The target is a bacterial AMP-binding enzyme C-terminal domain-containing protein, possibly just one domain of it.

Target sequence: MHTGDIDVMDQDGYAQITGRIEDMVIRSGENIYPREVEEFLCTHPDIVDAQVIGVPSEKYGEELMAWLRLRDGAPALTAEAILEFADGKISRHKIPRYVHVVDEFPMTVTGQVRKVEMREEALKLLDLER

Starting minibinder: GEEEKEKILKINIRIFKLILKELEKFKEYIKDMYSEDEMYKRLNEAWDILIYEIFKNFSHEELEKMSDEEIIKFLQEKINKLKKELEKLKQ

Here is the predicted structure of the unmutated complex.
């Protein structure tokens, strides 16, 4: 089983893609798996949960935006603070350009995150709906 | 240059919006087939496939020259393949 690779291939590429890679973001010609970045971000002492999506890029197909839930009483985290935390620990292409601190993610009653709704809201937040 | 960056961003926003619109249609197709949790997992998987397939198959220069209808047709072809796979699983 390959982690981190897309192996599209025998008879039914969609099923194999979805069975090995739950999310994928294309940046700089390199596939980035949001779960890897989400897990890294949760090593930060103030971050209790992280969800990473792709948003439109001026250079690539997508670039990364992190939505963060913080522990009670934590100060807001900026993208610059996340860069400082992440630099030297993960590849720079995996460091989110955008950071959005929220109280709650959009999710189902049972806790499944609604990433399509996050993407819709991200277009509004980044003033990209035009 | 700045002109090239603005052009690339505009194309990417257009692609994002078209995918979101087609996924709303796909959501309506699958909403009664799955729990809400599984529906959203399927939507995220579909997103990953569509964004990958678009940028695997077309450069930004090619996308700029394509009409929305041509892009939508491509997206719908990929979604139709997903629908067929889901129909197989129901058998």

All structures and binding outcomes here come from computed predictions, and none is measured.

## Candidate 1

Mutations: K to Y at position 5 and K to R at position 81. Predicted affinity against the starting design, the first parent: sharply down. The binder's K5, in helix 1, rests against target E58, while K81 in helix 4 has no steady target contact. The candidate cannot be placed reliably on the target, so neither mutation can be singled out. Both are dropped.

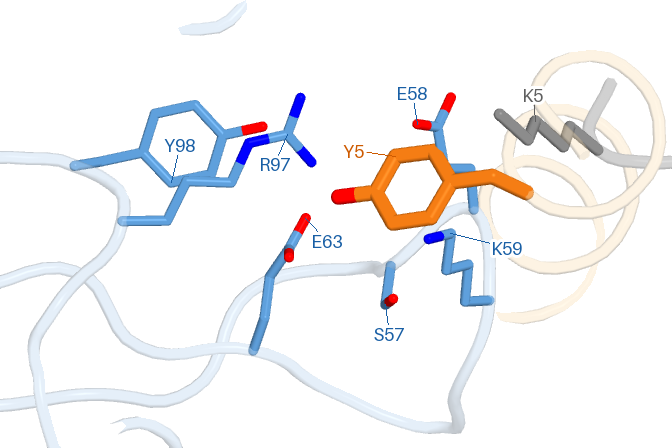
K to Y at position 5, overlaid on the parent's pose near target S57, E58 and K59, with the old side chain gray, the new one orange and target residues blue. These views use one predicted model apiece and draw its polar contacts as dashes; the description keeps to bonds found in a majority of the models.

## Candidate 2

The thing to know about K to L at position 78 with L to W at position 82 is that the pair greatly weakens the predicted interaction. Neither helix 4 residue steadily touches the target in the parent, and the candidate's placement is uncertain. Contacts do not explain the loss, though a bulky tryptophan might disturb the binder's own packing. The parent stays.

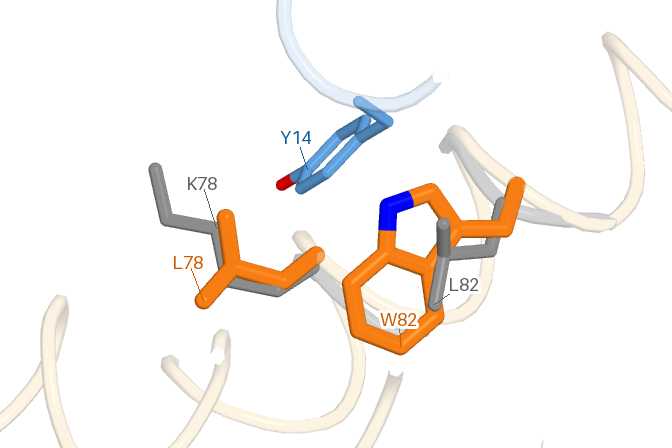
L to W at position 82 and K to L at position 78, overlaid on the parent's pose near target Y14.

## Candidate 3

Next are L to A at position 43 and L to N at position 82, and the result is predicted to bind far more loosely than the parent. L43 in helix 2 touches target V116, a contact the short alanine loses, and the binder adopts a different pose. N82 makes no steady target contact, but replacing a leucine with a polar residue may loosen the fold. Neither is kept.

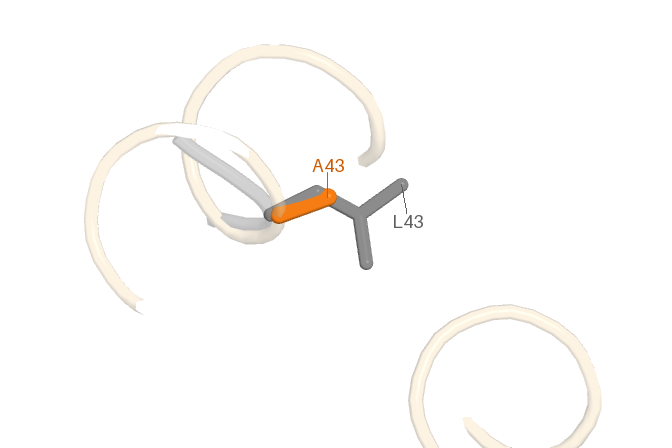
L to A at position 43, with the parent overlaid on the new pose and no target residue close enough to draw.

## Candidate 4

Following I to M at position 13 and Y to W at position 52, the complex shows severely impaired predicted binding. In the parent, I13 in helix 1 meets target P56 and L128, and Y52 in helix 2 lies against target M24 and I26. Both replacements suit nonpolar surfaces chemically, but their longer reach may fit poorly. No dependable pose emerges to check this, and the parent stands.

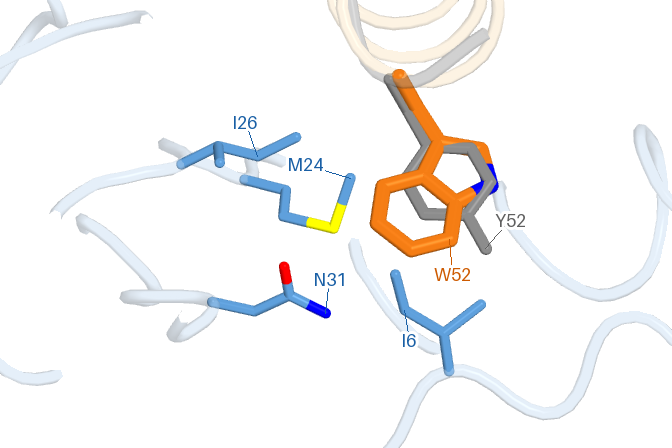
Y to W at position 52, overlaid on the parent's pose near target M24, I26 and N31.

## Candidate 5

With F to M at position 16 and L to A at position 20, predicted affinity comes out far behind the parent's. The binder's F16 covers target G54, V55, P56 and L123, and L20, one turn along helix 1, touches target E120. Losing a flat ring and shortening its neighbor plausibly thins the nonpolar face of this helix. The candidate's pose is unresolved, and it is set aside.

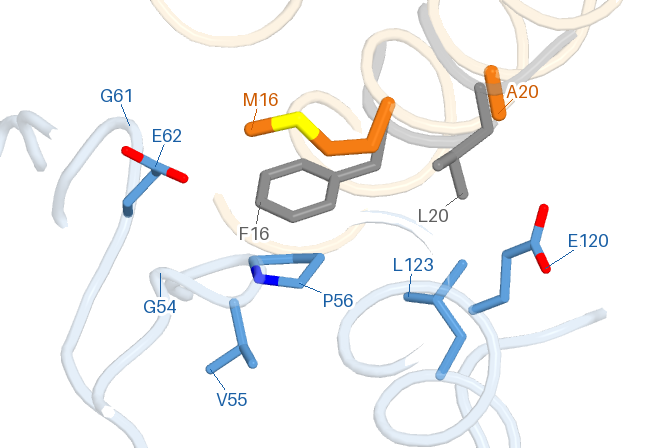
F to M at position 16 and L to A at position 20, overlaid on the parent's pose near target V55, P56, E120 and L123.

## Candidate 6

Mutations: W to Q at position 47 and I to F at position 49. Predicted affinity: steeply down. The binder's W47 lies against target R119, and an aromatic ring offers arginine a broad surface that glutamine lacks. I49, also in helix 2, has no steady target contact in this parent. Without a trustworthy pose, the lost ring is only a possible cause. Both mutations are discarded.

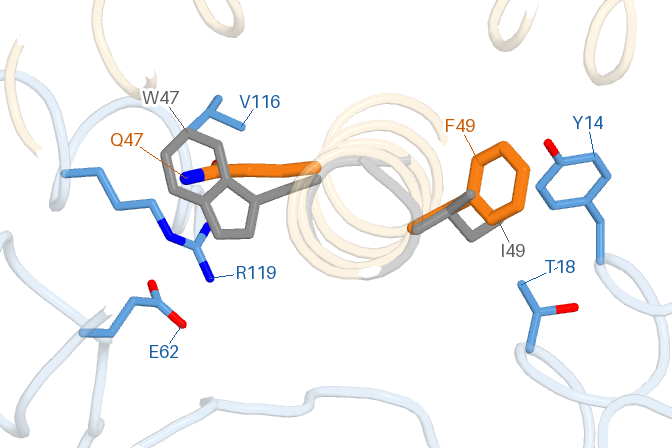
W to Q at position 47 and I to F at position 49, overlaid on the parent's pose near target T18, V116 and R119.

## Candidate 7

Changing Y to K at position 40 and E to G at position 45 greatly weakens the predicted interaction. The binder's Y40 touches target T108, R114 and V116 and hydrogen-bonds to target E117. Lysine removes the ring and could bring positive charge near R114. E45 has no steady target contact, but glycine there may destabilize helix 2. The model finds no convincing placement, and the parent remains.

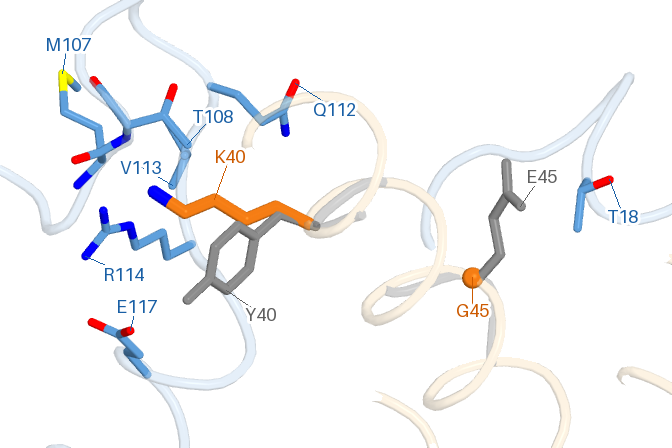
Y to K at position 40 and E to G at position 45, overlaid on the parent's pose near target T108, R114 and E117.

## Candidate 8

This candidate carries F to L at position 16 and Y to F at position 40, and is predicted to be a much looser binder. Leucine offers less flat surface to the target's G54 to P56 strand, while phenylalanine lacks the hydroxyl that lets Y40 bond to target E117. Either could matter, and the pose is too uncertain to tell. Neither is retained.

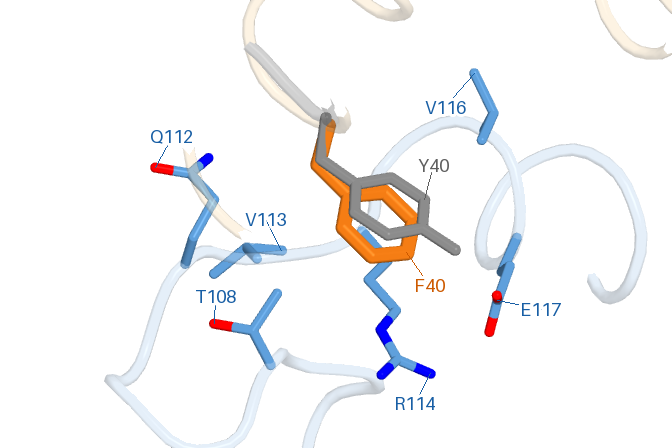
Y to F at position 40, overlaid on the parent's pose near target R114, V116 and E117.

## Candidate 9

After K to E at position 17 and E to D at position 36, modelled binding is badly impaired. The binder's K17 touches target L123 and E129 and hydrogen-bonds to the backbone of target E129 and R130. Glutamate cannot donate such bonds and may be repelled by E129. The binder's E36 touches target T108 and forms a salt bridge with target R114, which a shorter aspartate might not reach. No reliable pose results, and the parent holds.

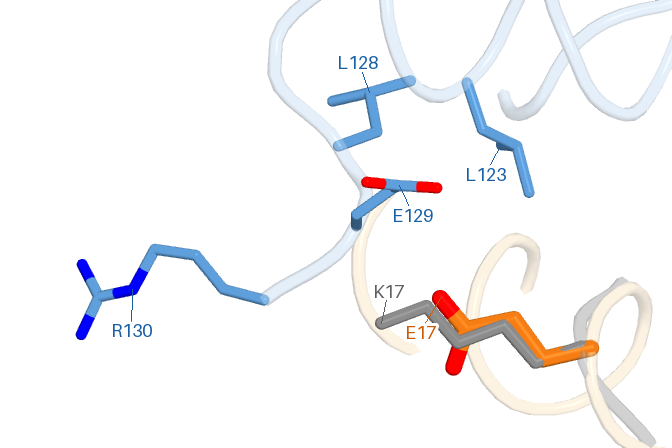
K to E at position 17, overlaid on the parent's pose near target L123, E129 and R130.

## Candidate 10

For L to F at position 43 with E to S at position 85, predicted affinity falls far behind. F43 keeps the contact with target V116, and position 85 in helix 4 has no steady target contact before or after. Elsewhere, the binder's D48 gains a salt bridge with target R119, while Y40 loses its hydrogen bond to target E117. The larger ring may nudge helix 2, but this exchange does not clearly explain so large a drop. The pair is dropped.

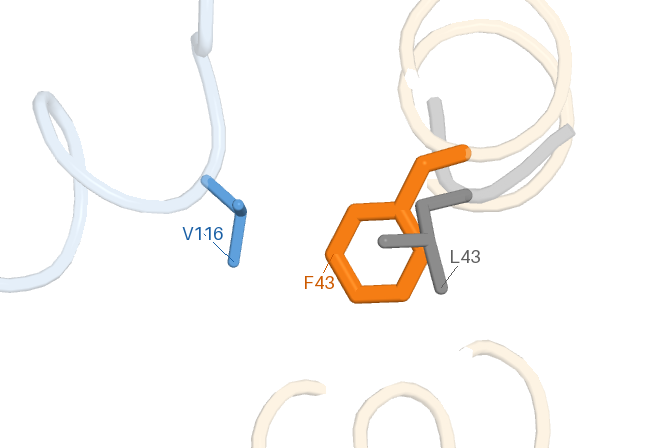
L to F at position 43, beside target V116.

## Candidate 11

Mutations: D to N at position 37 and K to R at position 81. Predicted affinity: far down. The binder's D37, early in helix 2, hydrogen-bonds to target T108 and T110 and touches target Q112. A neutral amide may accept bonds from those threonines less well than a carboxylate. However, the pose is undetermined and R81 is never tested alone, so the cause stays open. The parent is unchanged.

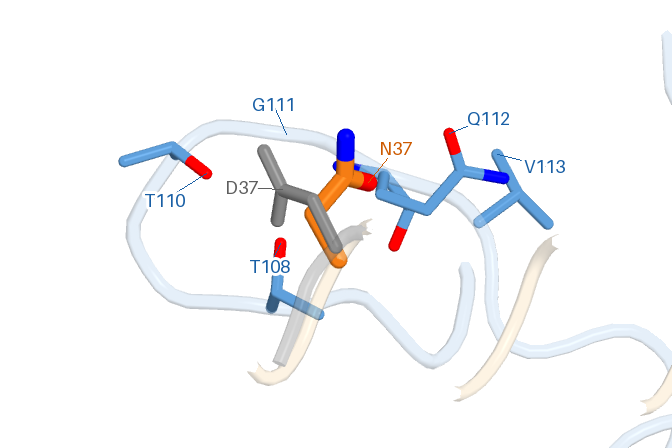
D to N at position 37, overlaid on the parent's pose near target T108, T110 and Q112.

## Candidate 12

The effect of I to V at position 51 with E to F at position 85 is a much weaker predicted interaction. The binder's I51 rests against target E62, and valine has one carbon less to offer. F85 puts a large nonpolar group where the parent makes no steady target contact. The candidate has no credible placement, and the contacts say little about why. It is not carried forward.

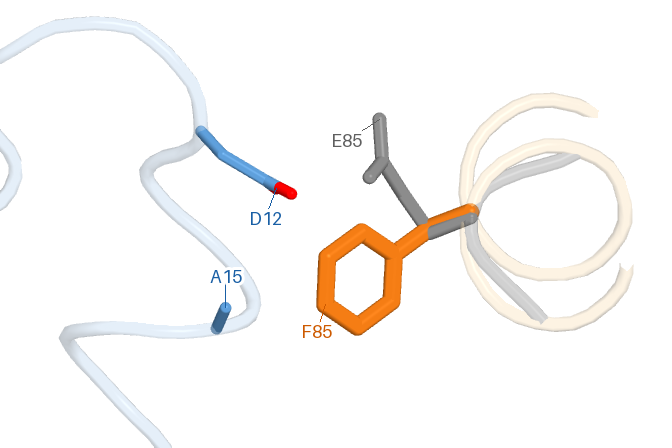
E to F at position 85, overlaid on the parent's pose near target D12 and A15.

## Candidate 13

With K to P at position 5 and Y to K at position 40, the binder is predicted to hold the target far more loosely. Proline may distort the start of helix 1 beside target E58, and lysine again removes the ring that meets target T108, R114 and V116. Both K40 candidates lack a dependable pose, which casts suspicion on that mutation without isolating it. The parent stays.

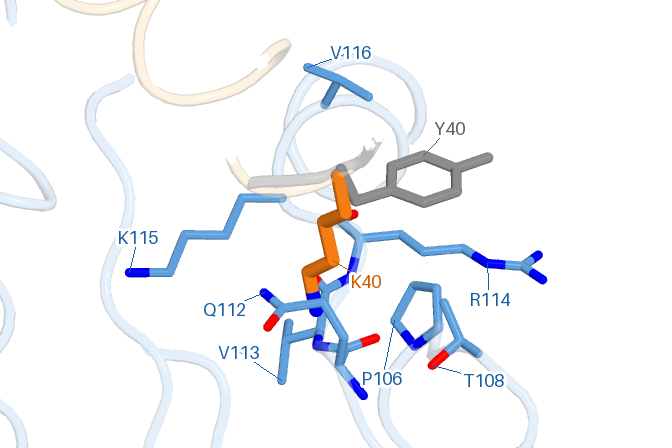
Y to K at position 40, overlaid on the parent's pose near target T108, R114 and V116.

## Candidate 14

Following K to E at position 5 and N to D at position 44, the complex shows improved predicted binding. E5 still touches target E58 and adds a salt bridge with target K59. D44, in helix 2, keeps the contact with target K115 and adds a salt bridge with target R119. Each acid finds a positive partner while preserving an existing contact, which plausibly explains the gain, though their shares are unknown. This candidate becomes the parent.

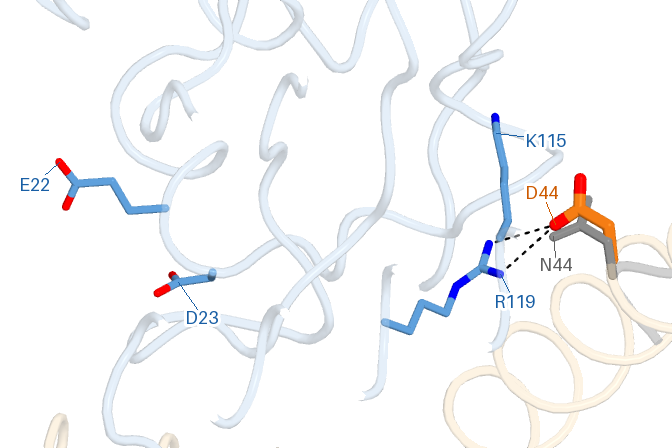
N to D at position 44, near target K115 and R119.

## Candidate 15

With E to L at position 36 and Y to T at position 40, predicted affinity comes out far behind the new parent's. L36 touches target T108 and R114 but cannot form the salt bridge. T40 meets target Q112 and R114, giving up T108, V116 and the hydrogen bond to E117. The pose shifts: the binder's K41 leaves target Q112, D37 settles against target T108, and D44 bonds to the target's V116 backbone. These additions apparently fail to compensate, and both mutations are dropped.

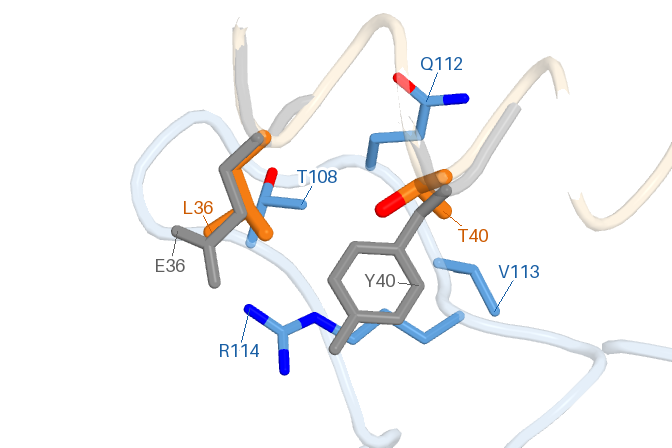
Y to T at position 40 and E to L at position 36, with the parent overlaid on the new pose near target T108, Q112 and R114.

## Candidate 16

Mutations: I to V at position 13 and D to S at position 48. Predicted affinity: up. V13 keeps the contacts with target P56 and L128. In the parent, D48 only grazes target R119, whereas S48 hydrogen-bonds to the target's M24 backbone in a shifted pose. A small neutral hydroxyl may suit this loop, which carries the target's acidic E22 and D23. Neither mutation is isolated, and both pass into the new parent.

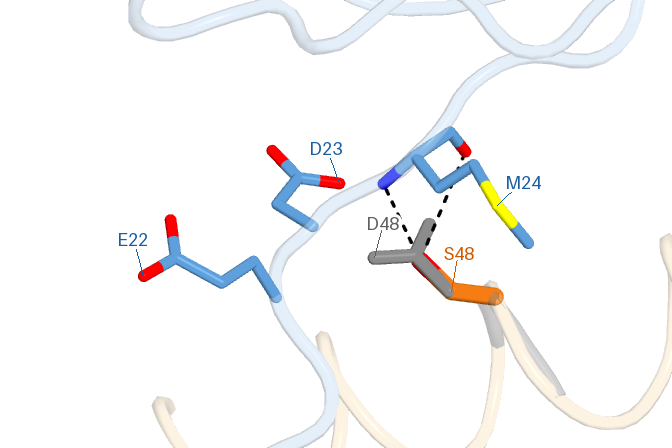
D to S at position 48, with the parent overlaid on the new pose near target E22, D23 and M24.

## Candidate 17

Changing W to E at position 47 and L to V at position 82 greatly weakens the predicted interaction. W47 lies against target R119, and in this parent L82 reaches target I17. Glutamate could in principle pair with the arginine, but it gives up the broad ring, as glutamine did earlier. Valine may also fall short of I17. With the pose uncertain, both explanations are tentative, and the parent stands.

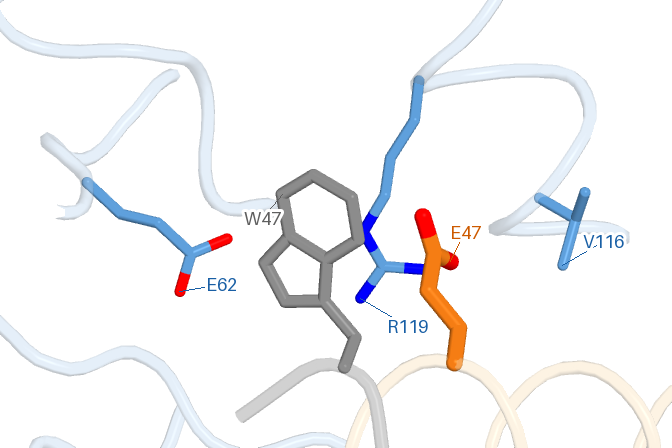
W to E at position 47, near target E62, V116 and R119.

## Candidate 18

The mutations here are F to M at position 16 and D to L at position 37, and the candidate is predicted to bind far more loosely. M16 keeps target V55 and P56 but trades G54 and E62 for R119 and L123. L37 still touches target Q112 but cannot hydrogen-bond to T108 or T110. The binder's I8, K41 and F55 lose target K59, Q112 and G61 respectively, while L43 gains target V116. The fit probably suffers on both helices, and neither mutation is kept.

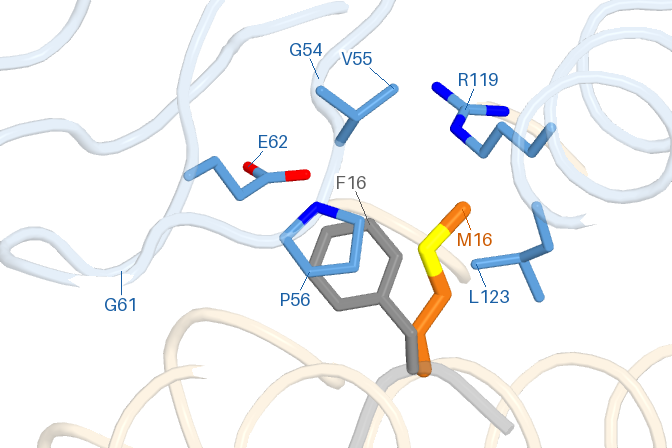
F to M at position 16, near target G54, V55, P56, R119 and L123.

## Overall best

Candidate 16 is the best design, with a confidently modelled interface and predicted binding far better than the start's. It carries K to E at position 5, I to V at position 13, N to D at position 44 and D to S at position 48.

Final sequence: GEEEEEKILKINVRIFKLILKELEKFKEYIKDMYSEDEMYKRLDEAWSILIYEIFKNFSHEELEKMSDEEIIKFLQEKINKLKKELEKLKQ

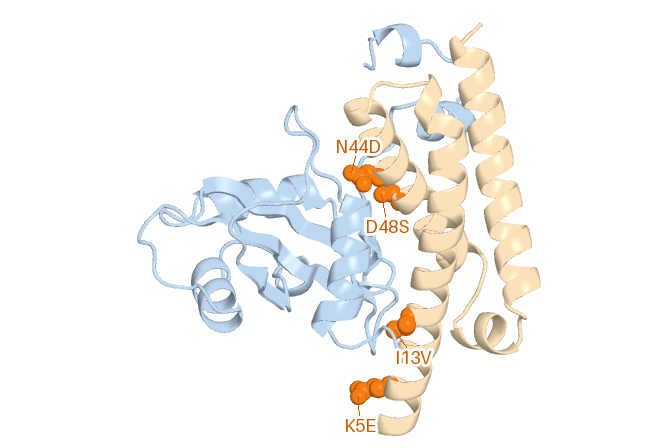
The final complex, with the target pale blue, the binder pale orange and the side chains that differ from the start as orange spheres.

## What the target wants

Every candidate carries two mutations, so preferences at single positions are inferences. On binder helix 1, the predictions favor L9, a compact V13 and an aromatic F16 around target P56. They also retain hydrogen-bond donors for the target backbone: N12 for S57 and Y60, and K17 for L128 and E129. Glutamate is favored at position 5, although its salt bridge with target K59 is absent from the final model.

On helix 2, the predictions favor D37 for target T108 and T110, an acid at position 44 for target R119, and a small neutral hydroxyl at position 48 for the target's M24 backbone. Aromatic residues supply broad contacts: Y40 against target R114 and V116, W47 against target R119, and Y52 against target M24 and I26. Y40's hydrogen bond to target E117 and E36's salt bridge with target R114 are missing from the final model, so neither appears essential. Helix 4 joins in the final pose, with L82 against target I17, E85 against target Y14 and T18, and L89 against target T18.

The predictions argue against replacing the aromatic residues at binder positions 16, 40, 47 and 52, even with similar ones. They also disfavor removing the charge at position 37, reversing it at position 17, and resizing L43 or L82. What they favor is keeping that framework and tuning the polar residues beside it to the target's local charge.